A proline in a surface loop was the most distinctive residue of this site, lying near a helix that presented both hydrophobic and polar side chains. The target was a fluoroacetyl-CoA-specific thioesterase-like domain-containing protein from Bacillota, possibly just one domain of it, and the binder was a 115-residue nanobody. All structures and outcomes here were computed predictions, and none was tested in an experiment.

Target sequence: MEDLKVGLTAAKTVTVGRDDLAVHVGSGDAEVYATPKLVNLIESVSASLVLEHLSDPELTSVGTLVNISHLAATPEGMKVTAEVEITEVDGRRIVFSVTARDEKDLICKGTHERFVVARTKFISKAKAKLN

Starting nanobody: EVQLVESGGGLVQTGDSLRLSCAASGSTSGIYQMAWFRQAPGKQRELVARVVSGHGAFYADFAKVRFTISRDTAKQTVYLQMSSLRPEDTAVYYCAVFLDTGAYWGQGTQVTVSS

Predicted complex (target, then binder):
């Protein structure tokens, strides 16, 4: 169960689609890869890395911090690869270093944090706010 | 309530293939994860593979090459395709599904691999 350790890495590649552009996401009006979609890619690859190394199906992770710079624009049709590395494991807290590149440039650098939580308990506590 | 029906186990020889099936019925909306576990005599139950909504499939190291998990979301059925079976794969295989209300487990299906 505790396979999470510093040095684990993962990567994920997407092709920028029309629905990934800032003008269509609503995060701006430019026809380039939206920062929220880059954040989604970073969270997706980080969450998958954690899931790969958790054997207990009642455990998951939730994002708690995204601290990135979106350094360059990427047009529709170009591939983006995000890479993450676990740089700290402190109890349930996991820290990732993050980079992303398109086919020409480095487009993202920063950090991301996640917490390992018990799925049922975490969801139940959140739903209790509806009372 | 979720009910699970497992099938596909049996007695086979080393090198054979088997496909396990597990059909979920009842209140199945909201299943986030479907998994196969196994328990060999005298050992603790261990994860074989799982499929997680939005993230795909994940495998224990022993299963990565020889086993494939898949999900038919319309039928709420999870499959485990096992190939190149070895005597070490002999175990009871359990299906499990996971919702925000907790986990449900099948009764298990025996897989026995002879030399």
């Amino acid at each position: 169960m505790e396979d999470l350790k510093v040095g684990l890495t993962a990567a994920k590649t997407v092709t920028v689609g029309r629905d990934d552009l800032a003008v269509h996401v609503g995060s701006g009006d430019a026809e380039v890869y939206a920062t929220p979609k880059l954040v989604n890619l970073i969270e997706s690859v980080s969450a998958s890395l954690v899931l790969e190394h958790l054997s207990d199906p009642e455990l998951t992770s939730v994002g708690t911090l995204v601290n990135i710079s979106h350094l360059a624009a990427t047009p529709e049709g170009m591939k983006v690869t995000a890479e993450v590395e676990i740089t700290e494991v402190d109890g349930r807290r996991i820290v990732f270093s993050v980079t992303a590149r398109d086919e020409k440039d480095l487009i993202c650098k920063g950090t991301h944090e996640r917490f390992v939580v018990a799925r049922t308990k975490f969801i139940s506590k959140a739903k209790a706010k509806l009372n | 309530e979720v009910q699970l029906v497992e099938s596909g186990g049996g007695l086979v020889q080393t090198g054979d293939s088997l496909r396990l099936s597990c059909a979920a019925s009842g209140s199945t909306s909201g299943i986030y994860q479907m998994a196969w576990f196994r328990q060999a005599p005298g050992k603790q139950r261990e994860l074989v593979a799982r499929v997680v909504s939005g993230h795909g499939a994940f495998y224990a190291d022993f299963a990565k090459v020889r086993f494939t998990i898949s999900r038919d979301t319309a039928k709420q059925t999870v499959y485990l395709q096992m190939s190149s079976l070895r005597p070490e794969d002999t175990a009871v295989y359990y299906c499990a599904v996971f919702l925000d209300t907790g986990a449900y487990w099948g009764q298990g299906t025996q897989v026995t691999v002879s030399s």

Residues are numbered sequentially along each chain, not by an antibody scheme. At the start, binder Q33, F37 and F98 gathered around that proline, target P57, while CDR2 lay against the target's helix from A47 to E52. Each candidate was made from the working design, the best one up to that point, and compared with it.

## Candidate 1: D100S

Binder D100, in CDR3, formed a salt bridge with target K127. Replacing it with serine was predicted to be neutral, and the edit was not kept. S100 only grazed target R119 and T120, while framework K64 gained a salt bridge with target E52. The K127 bridge was apparently dispensable, or the new one made up for it.

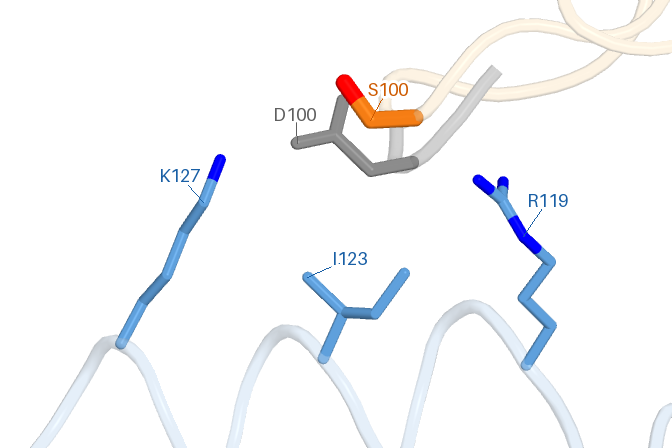
D100S near target R119, I123 and K127, with the old side chain in gray, the new one in orange and target residues in blue. Only one of the repeated predictions is pictured each time, with dashes for its possible hydrogen bonds; the text follows the consensus of the predictions, so the two can differ.

## Candidate 2: Y32V and F58L

Y32 in CDR1 rested on target R119, and F58 in CDR2 covered target S48, L51 and E52. Together the edits were predicted to be neutral, so neither was adopted.

V32 had no lasting contact, and L58 retained L51 and E52 but not S48. Binder K64 paired with target E52 and binder W105 reached P57, while binder R50 came near the like-charged R119. Binder Q33 lost its hydrogen bond to P57, L47 left target S55, and H55 left target L51. Gains and losses may have cancelled.

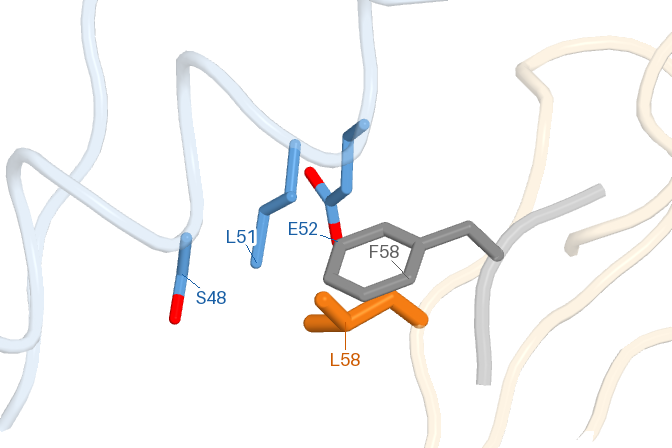
F58L beside target S48, L51 and E52.

## Candidate 3: F58I

Isoleucine replaced the binder's F58 ring, which lay over target S48, L51 and E52. The edit was predicted to be strongly deleterious, leaving no reliable binding pose. Isoleucine is as hydrophobic as leucine but branches next to the backbone, so shape may have mattered here.

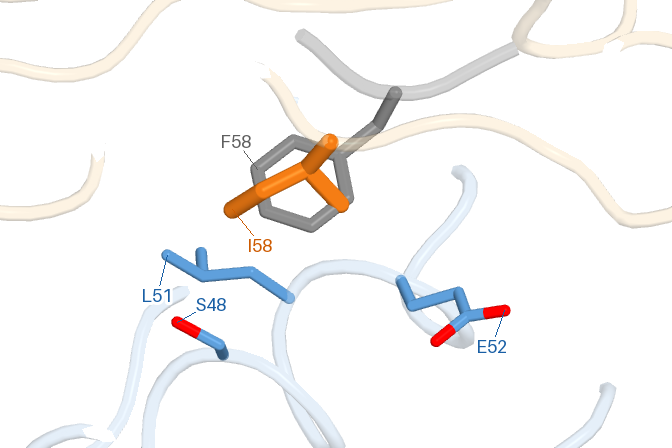
F58I with target S48, L51 and E52.

## Candidate 4: D100G and G102R

In CDR3, D100 paired with target K127, whereas G102 had no persistent contact. The prediction for the pair was neutral, and the working design stayed as it was. The G100 backbone hydrogen-bonded to target R119, binder T101 settled against target T120, and R102 found no steady partner. The loop seemed able to trade its salt bridge for other contacts.

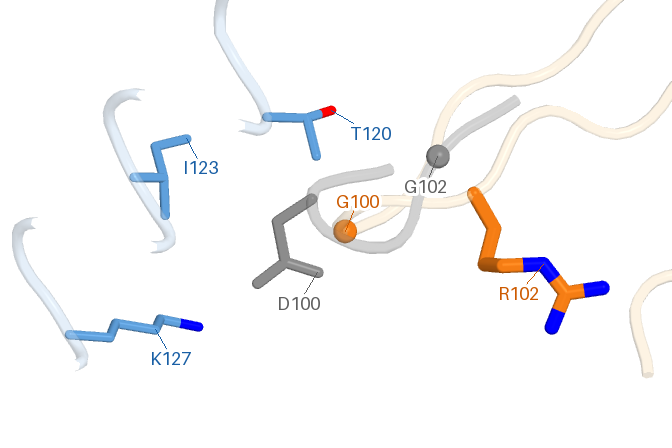
D100G and G102R near target T120, I123 and K127.

## Candidate 5: F58P

This edit put proline in place of binder F58 and its contacts with target S48, L51 and E52. A strongly deleterious effect was predicted. The complex could not be modelled with confidence, plausibly because proline offers little reach and can disrupt the backbone of a strand.

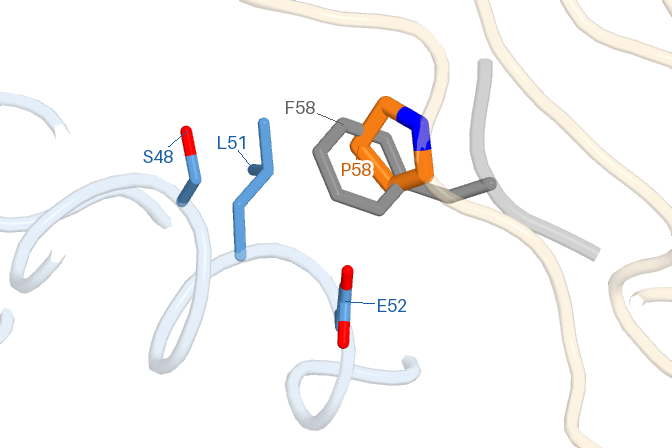
F58P next to target S48, L51 and E52.

## Candidate 6: R50I

R50 in CDR2 hydrogen-bonded to the backbone of target L51 and L54. Isoleucine there was predicted to be highly deleterious, and no dependable pose emerged. Backbone carbonyls at the end of a helix suit a long, positive hydrogen-bond donor, a role that isoleucine cannot fill.

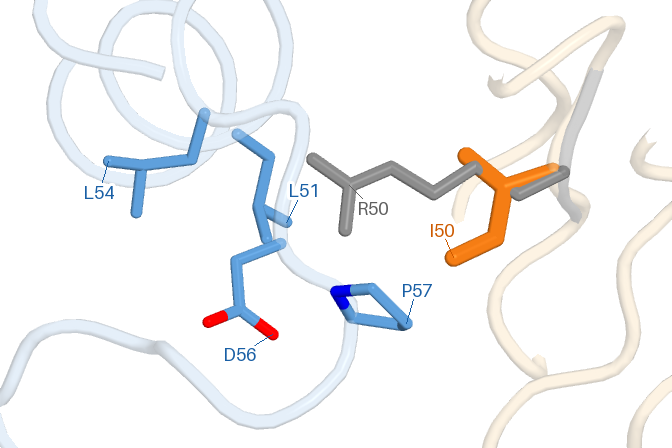
R50I laid onto the earlier design's pose, with target L51, L54, D56 and P57.

## Candidate 7: F58G

Glycine removed the binder side chain that spanned target S48, L51 and E52. This was predicted to be severely deleterious. No convincing pose remained, probably because this part of the helix was left uncovered.

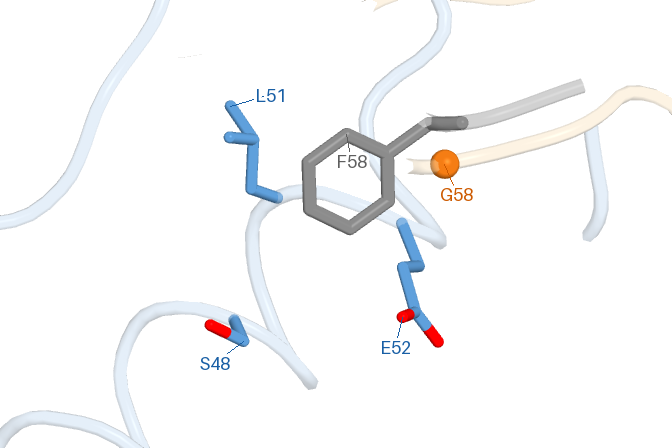
F58G opposite target S48, L51 and E52.

## Candidate 8: F98Y

F98 in CDR3 sat against target P57, and the edit added a hydroxyl to its ring. It was predicted to be beneficial, and this candidate became the working design. Y98 held on to P57 and also touched target E58. Aromatic faces pack well on proline, and the polar tip likely extended the contact toward the glutamate, although no hydrogen bond was seen.

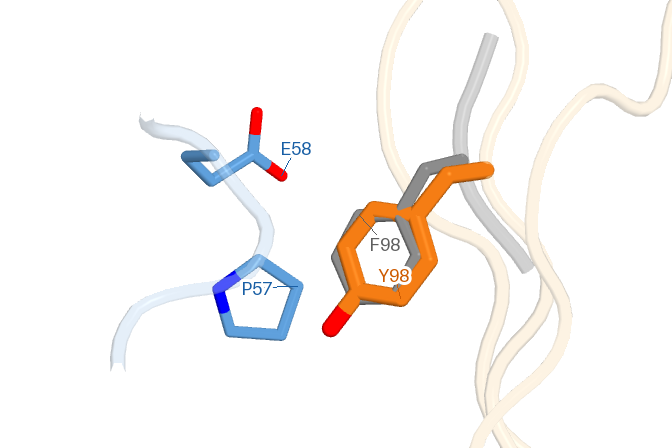
F98Y against target P57 and E58.

## Candidate 9: F58Y and Y98R

Binder F58 contacted target S48, L51 and E52, and binder Y98 contacted P57 and E58. Changing both was predicted to be strongly deleterious, with no trustworthy pose. The added hydroxyl might have crowded the helix, or arginine might have been a poor substitute for a ring on P57. Neither edit was tried alone, so the cause remained open.

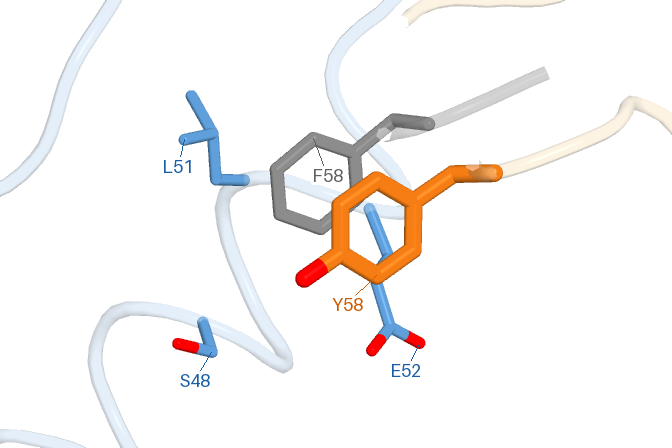
F58Y alongside target S48, L51 and E52.

## Candidate 10: R50E

This edit reversed the charge of binder R50, which donated hydrogen bonds to the backbone of target L51 and L54. The predicted effect was severely deleterious, and the nanobody could not be placed reliably. Glutamate, like isoleucine, has no side-chain donor for those carbonyls, and its negative charge would be expected to repel them.

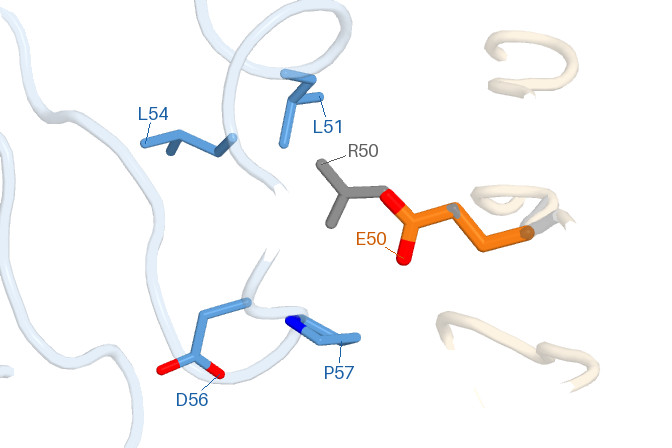
R50E laid onto the earlier design's pose, with target L51, L54, D56 and P57.

## Candidate 11: T101E

T101 in CDR3 had no stable contact with the target. Glutamate at this position was predicted to be neutral and was not carried forward. E101 made no stable contact either, which suggested that the added charge stayed in solvent.

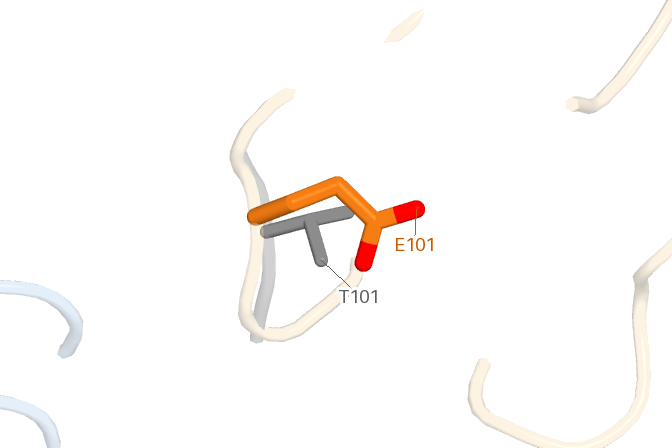
T101E, with no target residue close enough to be drawn.

## Candidate 12: H55F

H55 in CDR2 leaned on target A47 and L51 and hydrogen-bonded to S48. Phenylalanine was predicted to be beneficial and joined Y98 in the working design. F55 gave up the hydrogen bond but packed against A47, S48 and L51. On this largely nonpolar face of the helix, a larger hydrophobic ring was probably worth more than the polar interaction.

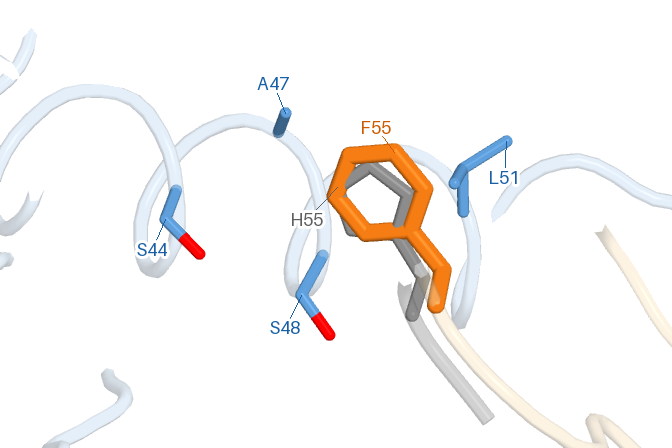
H55F over target S44, A47, S48 and L51.

## Candidate 13: Y32R and S53D

Binder Y32 lay against target R119, while S53 in CDR2 made no regular contact. The combination was predicted to be beneficial, and both edits entered the working design. R32 still packed on R119, as arginines can by stacking despite their like charges, and D53 remained free of steady contacts. The contacts did not explain the gain, and neither edit could be credited separately.

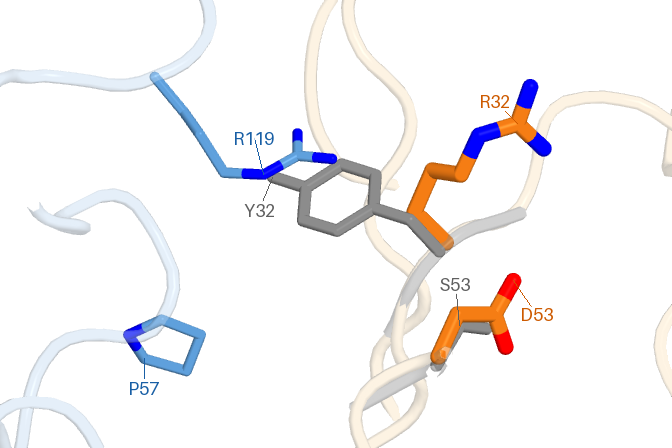
Y32R and S53D, shown with target P57 and R119.

## Candidate 14: F58T

Threonine took the place of binder F58 over target S48, L51 and E52. It was predicted to be highly deleterious and gave no credible pose. Being small, polar and branched near the backbone like isoleucine, it presumably could not cover the patch that phenylalanine and leucine had reached.

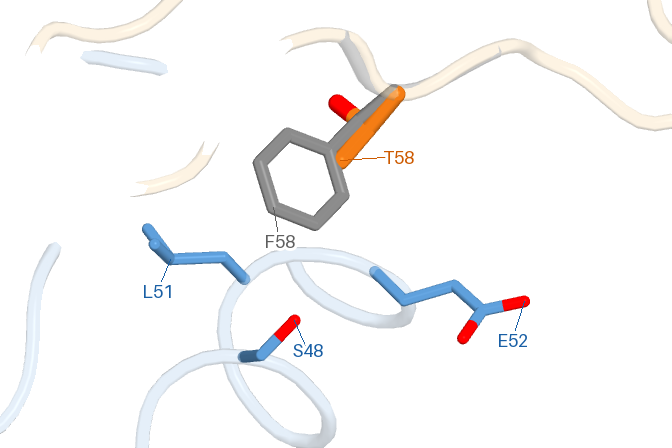
F58T laid onto the earlier design's pose, with target S48, L51 and E52.

## Candidate 15: Y98H

Binder Y98, which touched target P57 and E58, was exchanged for histidine. The prediction was strongly deleterious. H98 retained P57 but lost E58. Since the original phenylalanine had also lacked that contact, the smaller, more polar ring was probably a poorer partner for the proline as well.

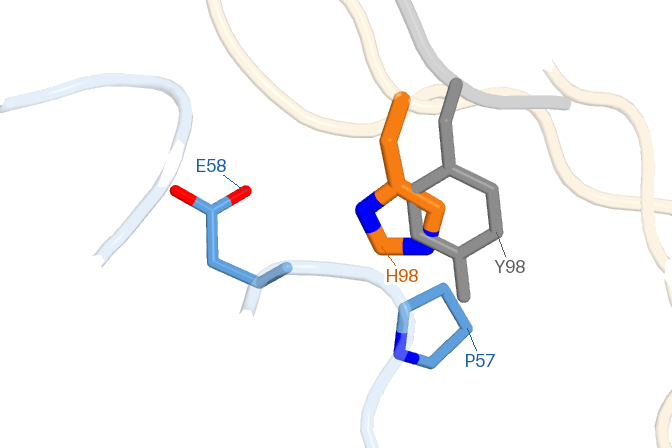
Y98H near target P57 and E58.

## Candidate 16: Y98W

Tryptophan replaced the same binder tyrosine on target P57 and E58. This edit was predicted to be deleterious, though less so than histidine, and Y98 stayed. W98 touched only P57. It preserved a broad aromatic face, but its bulkier shape may have fitted the loop less well.

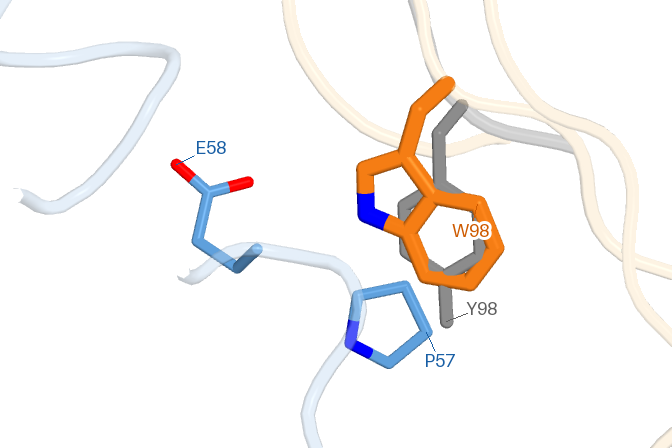
Y98W beside target P57 and E58.

## Candidate 17: R32L and Y98W

Binder R32 packed against target R119, and Y98 against P57 and E58. Together these edits were predicted to be strongly deleterious. L32 scarcely reached R119, while W98 contacted both P57 and E58 and hydrogen-bonded to the latter. Tryptophan alone had cost less, so losing R32 probably added to the damage, and the new hydrogen bond did not rescue the design.

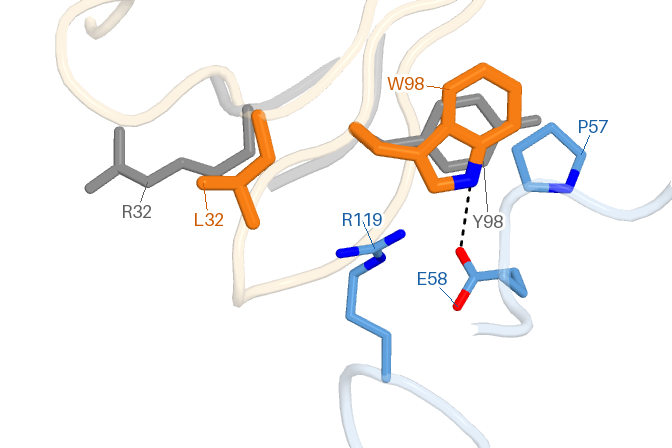
Y98W and R32L with target P57, E58 and R119.

## Candidate 18: D100G

In the working design, binder D100 now formed a salt bridge with target R119 and packed on I123. Glycine was predicted to be deleterious and was not adopted. G100 made only a backbone hydrogen bond to target T120. Removing the aspartate had been tolerated when it paired with K127, so its value seemed to depend on its partners and the surrounding sequence.

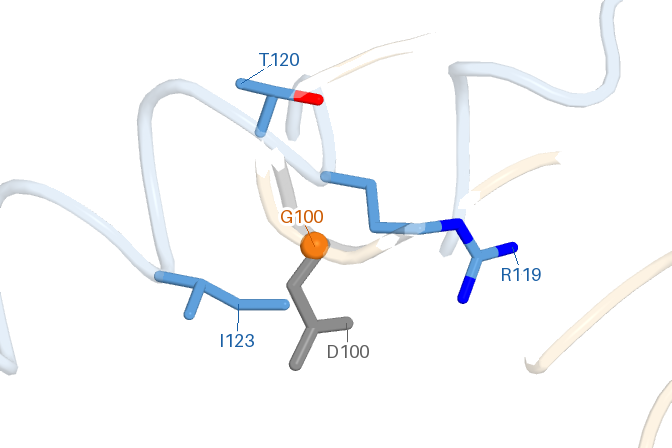
D100G near target R119, T120 and I123.

## The final design

Candidate 13 was the best overall, carrying Y32R, S53D, H55F and F98Y. It was predicted to be a large improvement on the start, with a moderately confident interface.

Final nanobody: EVQLVESGGGLVQTGDSLRLSCAASGSTSGIRQMAWFRQAPGKQRELVARVVDGFGAFYADFAKVRFTISRDTAKQTVYLQMSSLRPEDTAVYYCAVYLDTGAYWGQGTQVTVSS

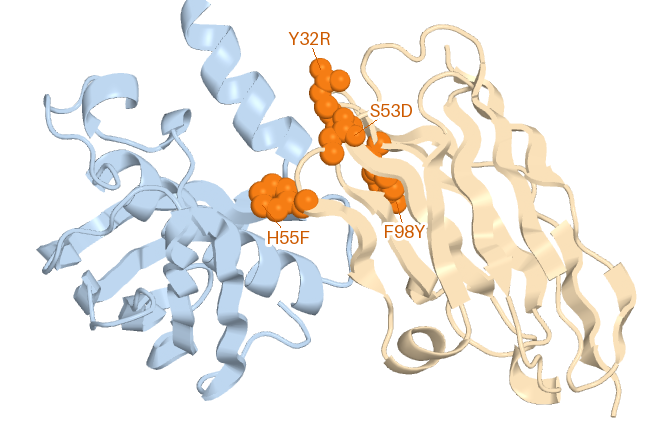
The whole final complex, with the target in pale blue, the binder in pale orange and the side chains that differ from the start as orange spheres.

## What the target wanted

On the target's helix from A47 to E52, the predictions favored phenylalanines at binder positions 55 and 58. Leucine at 58 was tolerated alongside Y32V, but glycine, proline, isoleucine and threonine were edits to avoid. The backbone of target L51 and L54 called for a long, positive donor at binder 50, where neither a hydrophobic nor an acidic replacement for arginine held the modelled pose.

At target P57 and E58, tyrosine was favored at binder 98 over phenylalanine, tryptophan and especially histidine. Binder Q33 and F37 also met P57, L47 met target S55, and K64 paired with target E52, though none of these positions was varied.

Around target R119, the predictions favored keeping D100 once it had formed that salt bridge, and arginine over leucine at binder 32, although R32 was only ever introduced together with D53. Adding charges that found no partner, at binder 101 or 102, brought no predicted benefit.